Substitutions in a minibinder against a winged helix protein

A methionine on a target helix marked one side of the binding site, which also held arginines, two strand leucines and a short loop. The target was a winged helix DNA-binding domain-containing protein from Enterobacterales.

Target sequence: MRLSAIQKDVMFVLVDLTERKKINNPIRAMKLLGMLNSIRVTPIAASNFRTSCHTLTKHGLLIGFRDNRSLQLSFTLSETGRRLASQIYKLRTGMEY

Starting minibinder, 90 residues: MSKKEKIEKLKKILEDAIDELEELFHELEKAGVDPTKKERRKMAKQAHKLKALIESGSGEVKDVKRAIKKFLKKQRKKLEKKLKKLKKKQ

A model of the two together, with the target as the first chain:
């Protein structure tokens, strides 16, 4: 499966947060977008980010959670997504976590 | 169209509408206006009523789509009006 640059970035940040920094709760979608845009030269439009995360979810690489009270959407890596994101992490940093 | 396919189609339309509204809430928060928990909860209650309608399987597809569209339009107008006011204040 081929991943877009946005999709690779999403998976990289999520694996960094969950496995390296030990943040085990789902990450709010708009916070994740903000983190991605802090490291990118050209910001990602919210609509493109939403589409990319939906595609990752459809492929079973992300798990989405919508809070019933606030309607805020959050994501975590699936087990399959975690393994693929670990490969992306190693390729980019030269390290394992 | 089967009942299951109808429900899934309508659920997707509602989820897309909610995502658009969440983007607007985020814009308000970035502009320094924290949408109250009360406003998010009010919108969530309306969305849950639509979800319950969809899951019941009653009602025609086009009538339920129209109800979702009306919900989105009303909430978007409300949030965009708030954003406009903030930009005027500077």
């Amino acid at each position: 499966m081929r991943l877009s640059a946005i999709q690779k970035d999403v998976m990289f940040v999520l694996v960094d947060l969950t496995e390296r920094k030990k943040i085990n709760n789902p990450i709010r979608a708009m916070k994740l977008l903000g983190m991605l845009n802090s490291i990118r030269v050209t910001p990602i439009a919210a609509s493109n980010f939403r589409t990319s995360c939906h595609t990752l979810t459809k492929h079973g690489l992300l798990i989405g959670f919508r809070d019933n009270r606030s309607l805020q959407l959050s994501f975590t890596l699936s087990e399959t997504g975690r393994r693929l994101a670990s490969q992306i992490y190693k390729l980019r940093t030269g390290m394992e976590y | 169209m089967s009942k299951k396919e109808k429900i899934e189609k309508l659920k997707k339309i509602l989820e897309d509408a909610i995502d658009e509204l969440e983007e607007l809430f985020h814009e308000l928060e970035k502009a320094g206006v924290d949408p109250t928990k009360k406003e998010r909860r009010k919108m969530a209650k309306q969305a849950h009523k639509l979800k319950a309608l969809i899951e019941s399987g009653s009602g025609e597809v086009k009538d339920v789509k129209r109800a979702i569209k009306k919900f989105l339009k009303k909430q978007r107008k409300k949030l965009e009006k708030k954003l406009k006011k903030l930009k005027k204040k500077q």

All structures and binding effects described here were computed, and none was measured. The binder met the target with its first two helices. Each mutant was built on and compared with the template, the best design up to that point, and every substitution was in the binder.

Mutant 1. Aspartate went in place of Glu29, glutamate in place of Gln46 and lysine in place of Glu80. Only Glu29 had reached the target, grazing its Gln72. The predicted gain was large, and this became the template. None of the new residues made steady contact. Binder Glu22 shifted onto target Met30 and binder Glu15 lost its salt bridge, but the contacts did not explain the gain.

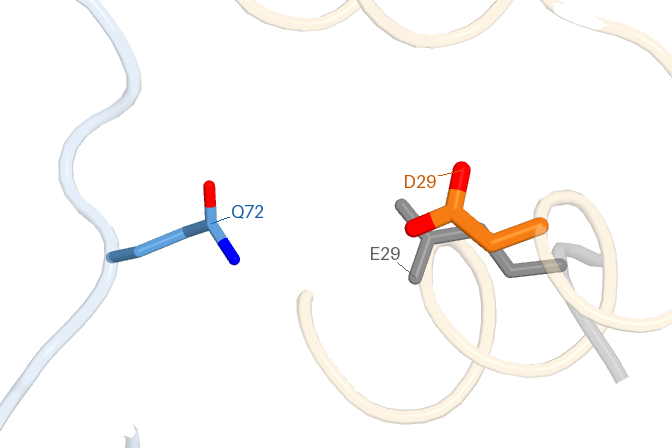
Aspartate (orange) in place of Glu29 (gray), with target Gln72 (blue). The close-ups each come from a single predicted structure, whose polar contacts are dashed; the text follows the consensus of the predictions, so the two can differ.

Mutant 2. Helix 1 received tyrosine in place of Glu15, which had brushed target Arg66, and aspartate in place of Glu22, which had rested on target Met30. Computed binding went up, and both were kept. Tyr15 lay against Arg66, while Asp22 retained Met30 and hydrogen-bonded to target Gln72. Aromatic rings pair well with arginine, though either substitution could have been responsible.

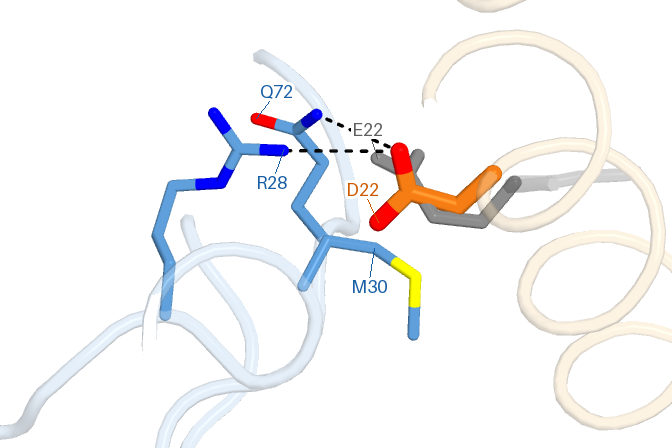
Aspartate in place of Glu22, with target Arg28, Met30 and Gln72.

Mutant 3. This carried alanine in place of Asp19, threonine in place of Asp22 and leucine in place of Ala44. On the target, Asp19 had salt-bridged Arg66 and touched Leu73, Asp22 had engaged Met30 and Gln72, and Ala44 had skimmed Arg69 and Ser70. The calculation strongly disfavored it. No reliable binding arrangement emerged, perhaps because of a lost charge pair or crowding at the loop.

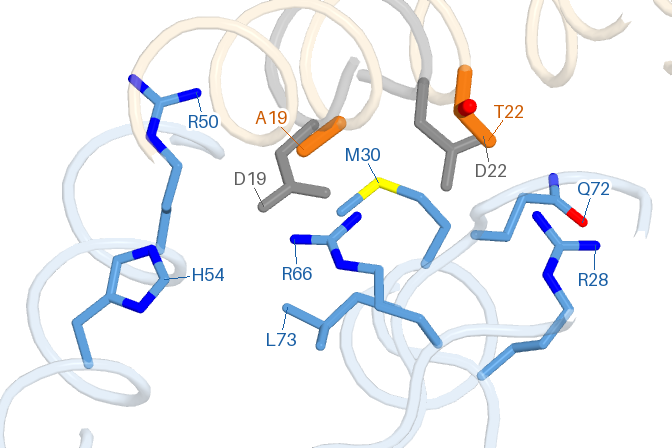
Threonine in place of Asp22 and alanine in place of Asp19, overlaid on the template's pose near target Met30, Arg66 and Gln72.

Mutant 4. Glutamate went in place of each of Lys11, Tyr15 and Asp22. Lys11 had no steady partner, Tyr15 had covered target Arg66, and Asp22 had met target Met30 and Gln72. The predicted effect was negative. Glu22 kept both partners but Glu15 scarcely reached Arg66, suggesting that the ring was missed.

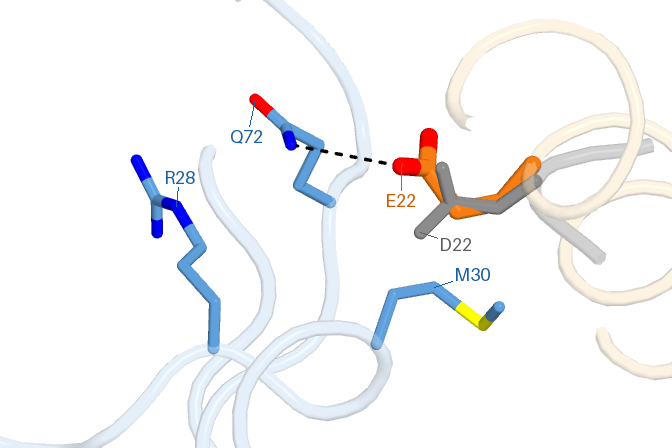
Glutamate in place of Asp22, with target Arg28, Met30 and Gln72.

Mutant 5. Leucine stood in place of Ile18 and asparagine in place of His48. Both originals had contacted target Leu71, and His48, on helix 2, had hydrogen-bonded to the backbone of target Asn68 and Arg69. Computed binding went down. Both replacements still met Leu71, but Asn48 bonded only to Arg69, a possible cause.

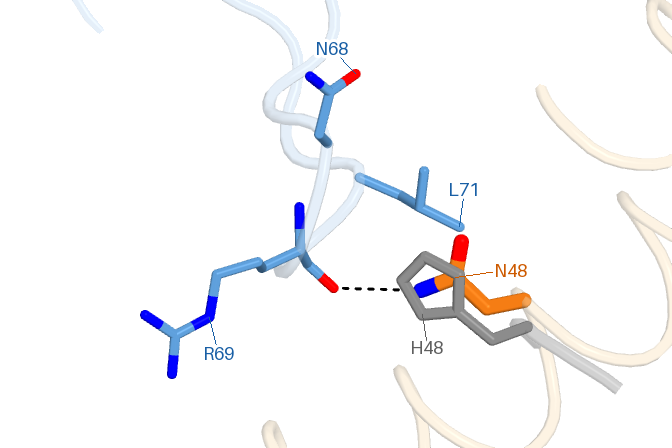
Asparagine in place of His48, with target Asn68, Arg69 and Leu71.

Mutant 6. Valine in place of Ile18 and phenylalanine in place of His48 altered the same two neighbors of target Leu71. With them came isoleucine in place of Glu23, which had touched target Met30 and Ala46 and salt-bridged target Arg50. The set was computed to be unfavorable. Val18 and Ile23 preserved the packing, so the vanished salt bridge and loop hydrogen bonds were the likelier costs.

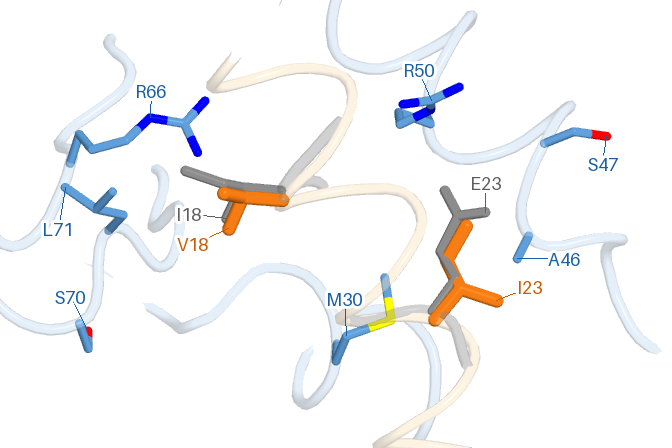
Isoleucine in place of Glu23 and valine in place of Ile18, with target Met30, Ala46, Arg50 and Leu71.

Mutant 7. Tyrosine went in place of both Ile18 and Glu23, and glycine in place of Asp22. Together these had contacted target Met30, Ala46, Arg50, Leu71 and Gln72. A large predicted loss followed. Tyr18 bonded to the backbone of target Ser70, and Tyr23 spread over target Leu33, Ala46, Phe49 and Arg50. That apparently could not offset a missing salt bridge and a glycine that offered little contact and may have loosened the helix.

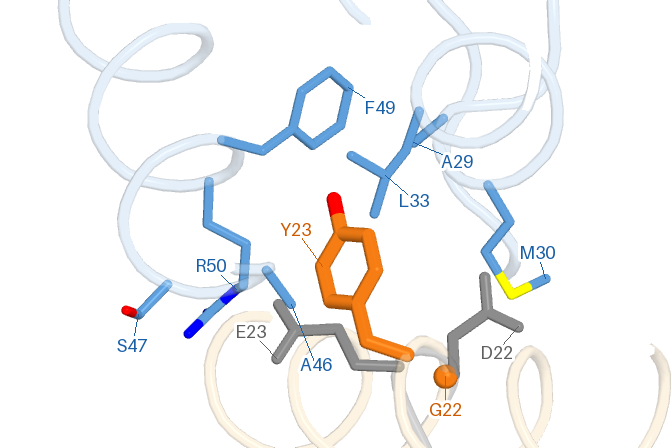
Tyrosine in place of Glu23 and glycine in place of Asp22, with target Met30, Leu33, Phe49 and Arg50.

Mutant 8. The substitutions were tyrosine in place of Asp19, the partner of target Arg66, and isoleucine in place of Ala44, beside the target loop. Computed binding dropped sharply. Tyr19 turned toward target Met30, Ala46 and Arg50, and Ile44 met target Ser70. Binder positions 19 and 23 both lost their salt bridges, which probably outweighed the added packing.

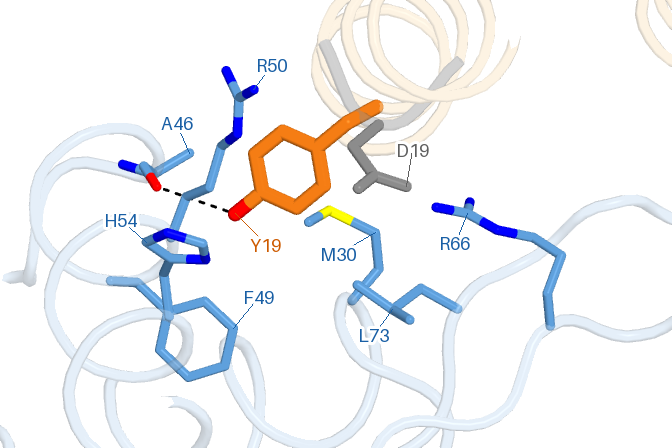
Tyrosine in place of Asp19, with target Met30, Ala46, Arg50 and Arg66.

Mutant 9. Arginine went in place of Glu20, which had grazed target Arg50, and tyrosine in place of His26, which had leaned on target Met30. The calculation favored the pair, making it the template. Tyr26 covered target Met30, Leu33 and Gly34 and hydrogen-bonded to target Asn37, while binder Asp22 loosened its hold. Because Arg20 put a like charge near Arg50, tyrosine seemed the likelier contributor, though it was not tested alone.

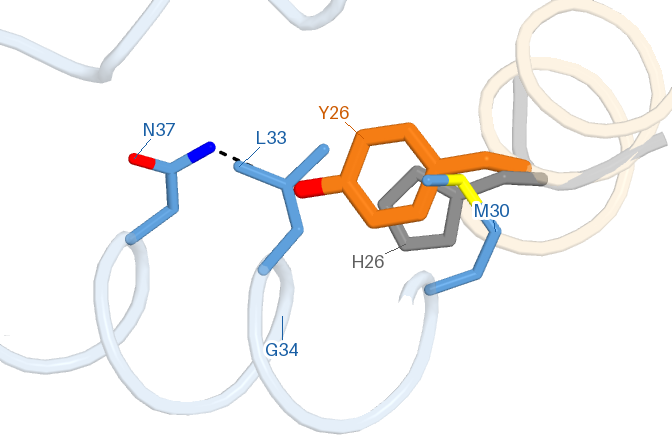
Tyrosine in place of His26, with target Met30, Leu33, Gly34 and Asn37.

Mutant 10. This had glutamate in place of Tyr15 and aspartate in place of Tyr26, the rings on target Arg66 and the Met30 helix. The result was a predicted loss. Glu15 hardly met Arg66 and Asp26 kept only Met30. A new salt bridge from binder Asp16 to target Arg50 seemingly did not repay the lost aromatic packing.

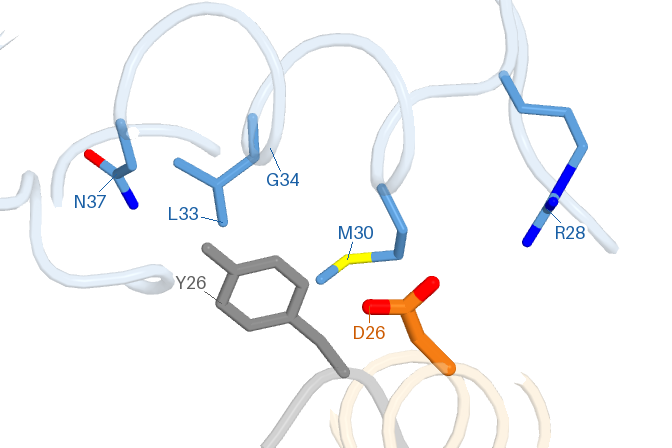
Aspartate in place of Tyr26, with target Met30, Leu33, Gly34 and Asn37.

Mutant 11. Aspartate went in place of both Glu23, the partner of target Arg50, and His48, which had held the target loop. The predicted effect was strongly negative. Asp23 only brushed target Ala46, and Asp48 had no steady contact. Unlike histidine, a carboxylate cannot donate hydrogen bonds to backbone carbonyls, which may have released the loop.

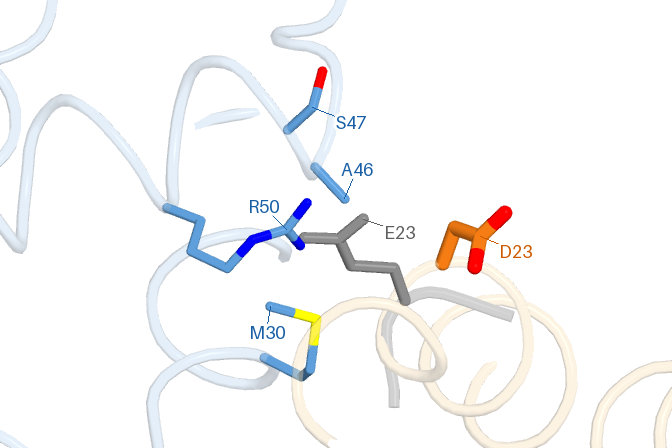
Aspartate in place of Glu23, with target Met30, Ala46, Ser47 and Arg50.

Mutant 12. Tryptophan stood in place of Asp19, which had paired with target Arg66, and lysine in place of the loop-binding His48. This was computed to be highly unfavorable. Trp19 packed widely, including on target Phe49, His54 and Phe75, and Lys48 kept the backbone bonds but left target Leu71. Bulk again seemed a poor exchange for the Arg66 salt bridge.

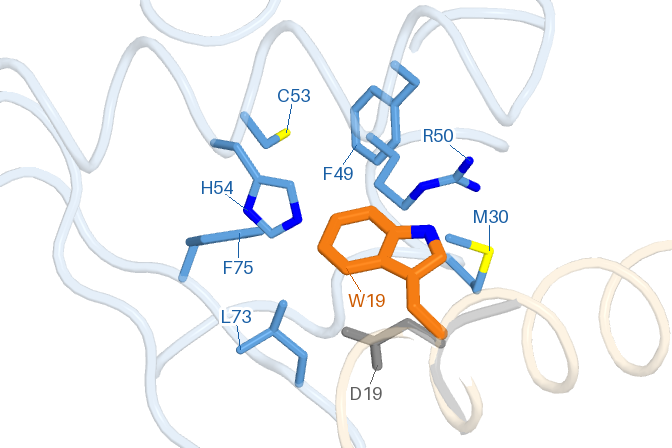
Tryptophan in place of Asp19, with target Phe49, Arg50, His54 and Phe75.

Mutant 13. Tyrosine went in place of Ile18, which had sat on target Leu71, and serine in place of Glu23, which had spanned target Met30, Ala46 and Arg50. Computed binding fell. Tyr18 kept Leu71 and bonded to the backbone of target Ser70, a bond that binder Arg40 lost. Ser23 offered Arg50 just a hydrogen bond, probably worth less than glutamate's charge and packing.

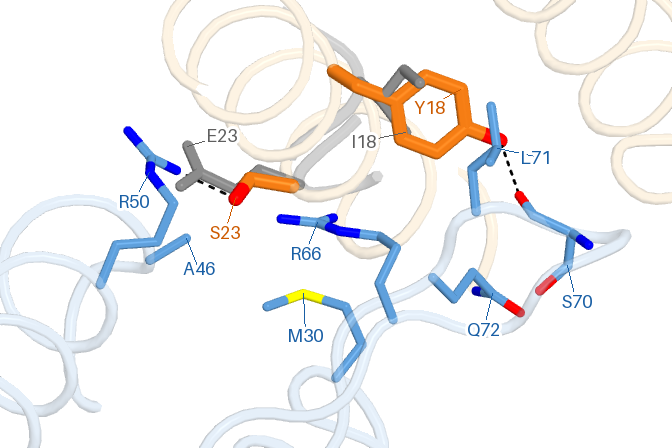
Serine in place of Glu23 and tyrosine in place of Ile18, with target Arg50, Ser70 and Leu71.

Mutant 14. Phenylalanine in place of Asp22, by now only skimming target Met30 and Gln72, accompanied histidine in place of Glu23, the acid facing target Arg50. The calculation disfavored them. Phe22 reached target Leu71 and Gln72, but His23 kept only target Ala46, again suggesting that Arg50 needed an opposite charge.

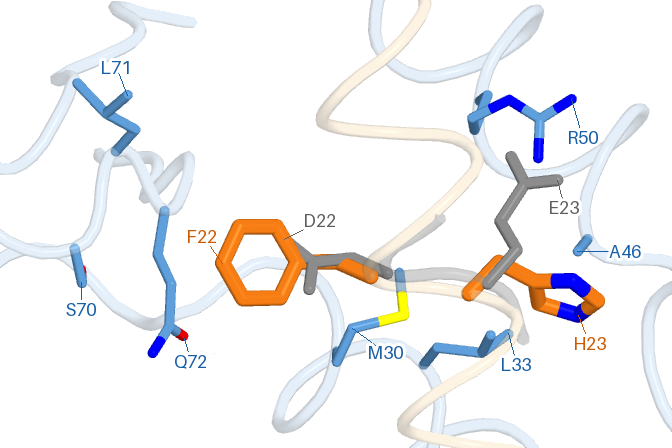
Histidine in place of Glu23 and phenylalanine in place of Asp22, with target Ala46, Arg50, Leu71 and Gln72.

Mutant 15. Aspartate went in place of Glu23, paired with target Arg50, and leucine in place of Lys51, which had lain against target Leu71. Computed binding was essentially unchanged, and the template stayed. Leu51 made little contact, but this time Asp23 kept the salt bridge. The shorter acid thus seemed tolerable, pointing to Asp48, alone or in combination, as the trouble in mutant 11.

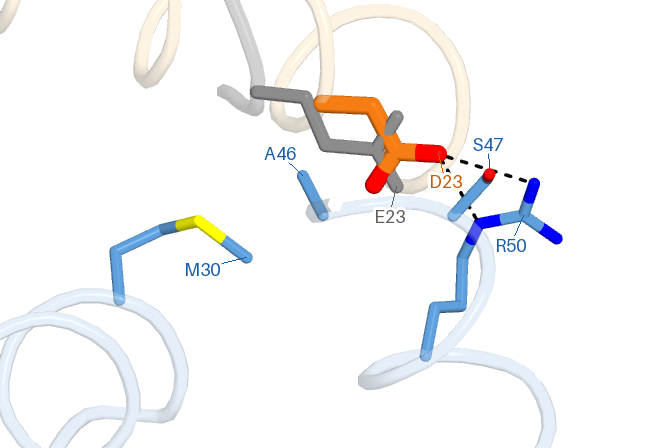
Aspartate in place of Glu23, beside target Met30, Ala46, Ser47 and Arg50.

Mutant 16. This had glutamate in place of Tyr15, histidine in place of Tyr26 and arginine in place of Lys87. The tyrosines had covered target Arg66 and the Met30 helix, while Lys87 had no steady partner. A predicted loss resulted. Glu15 still met Arg66, His26 reached only Met30, and Arg87 stayed clear. Reduced helix coverage and a looser hold on the target loop were plausible causes.

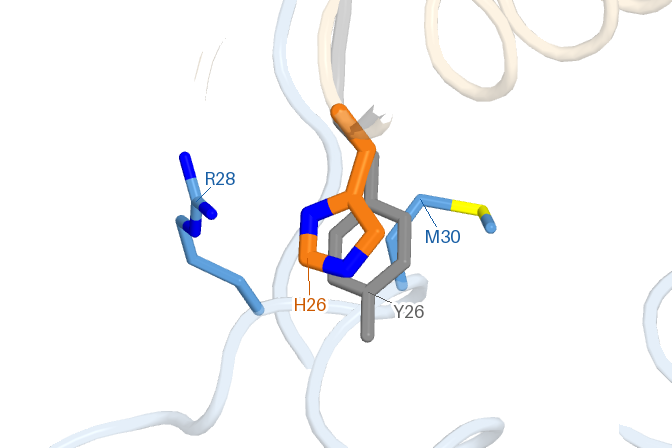
Histidine in place of Tyr26, with the template overlaid on the new pose near target Arg28 and Met30.

Mutant 17. Threonine went in place of Tyr15, the ring on target Arg66, and leucine in place of Asp22, lightly touching target Met30 and Gln72. Computed binding went down steeply. The binder could not be placed with confidence, so no contacts were available to explain it.

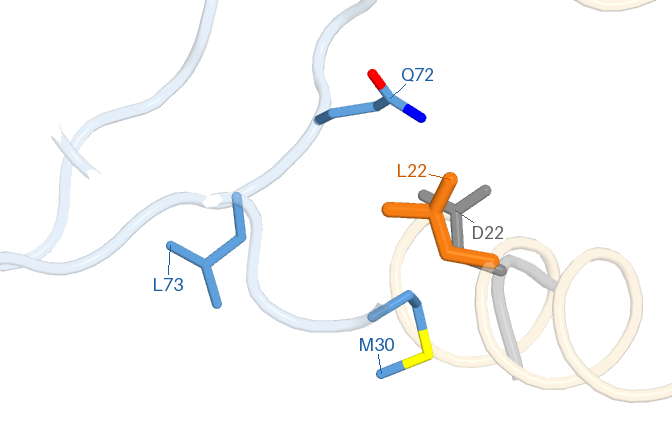
Leucine in place of Asp22, overlaid on the template's pose near target Met30, Gln72 and Leu73.

The best design was mutant 9, with a confidently modelled interface and a large predicted gain over the start. Its accumulated new residues were Tyr15, Arg20, Asp22, Tyr26, Asp29, Glu46 and Lys80.

Final sequence: MSKKEKIEKLKKILYDAIDRLDELFYELDKAGVDPTKKERRKMAKEAHKLKALIESGSGEVKDVKRAIKKFLKKQRKKLKKKLKKLKKKQ

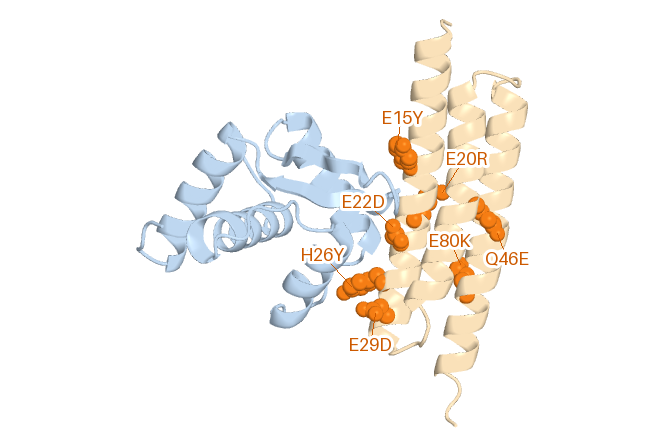
The final complex, with the target pale blue, the binder pale orange and side chains that differ from the start as orange spheres.

The predictions favored a first helix with two acids flanked by two aromatic rings. Asp19 paired with target Arg66 and an acid at position 23 with target Arg50, while Tyr15 lay on Arg66 and Tyr26 along the target helix from Met30 to Asn37. They also favored Ile18 against target Leu71 and His48 bonded to the target loop backbone, which binder Arg40 held as well. They disfavored designs that traded either acid for a neutral residue, however well it packed, shrank the tyrosines, enlarged Ala44 or replaced His48. Since substitutions always came in groups, each of these preferences remained an inference.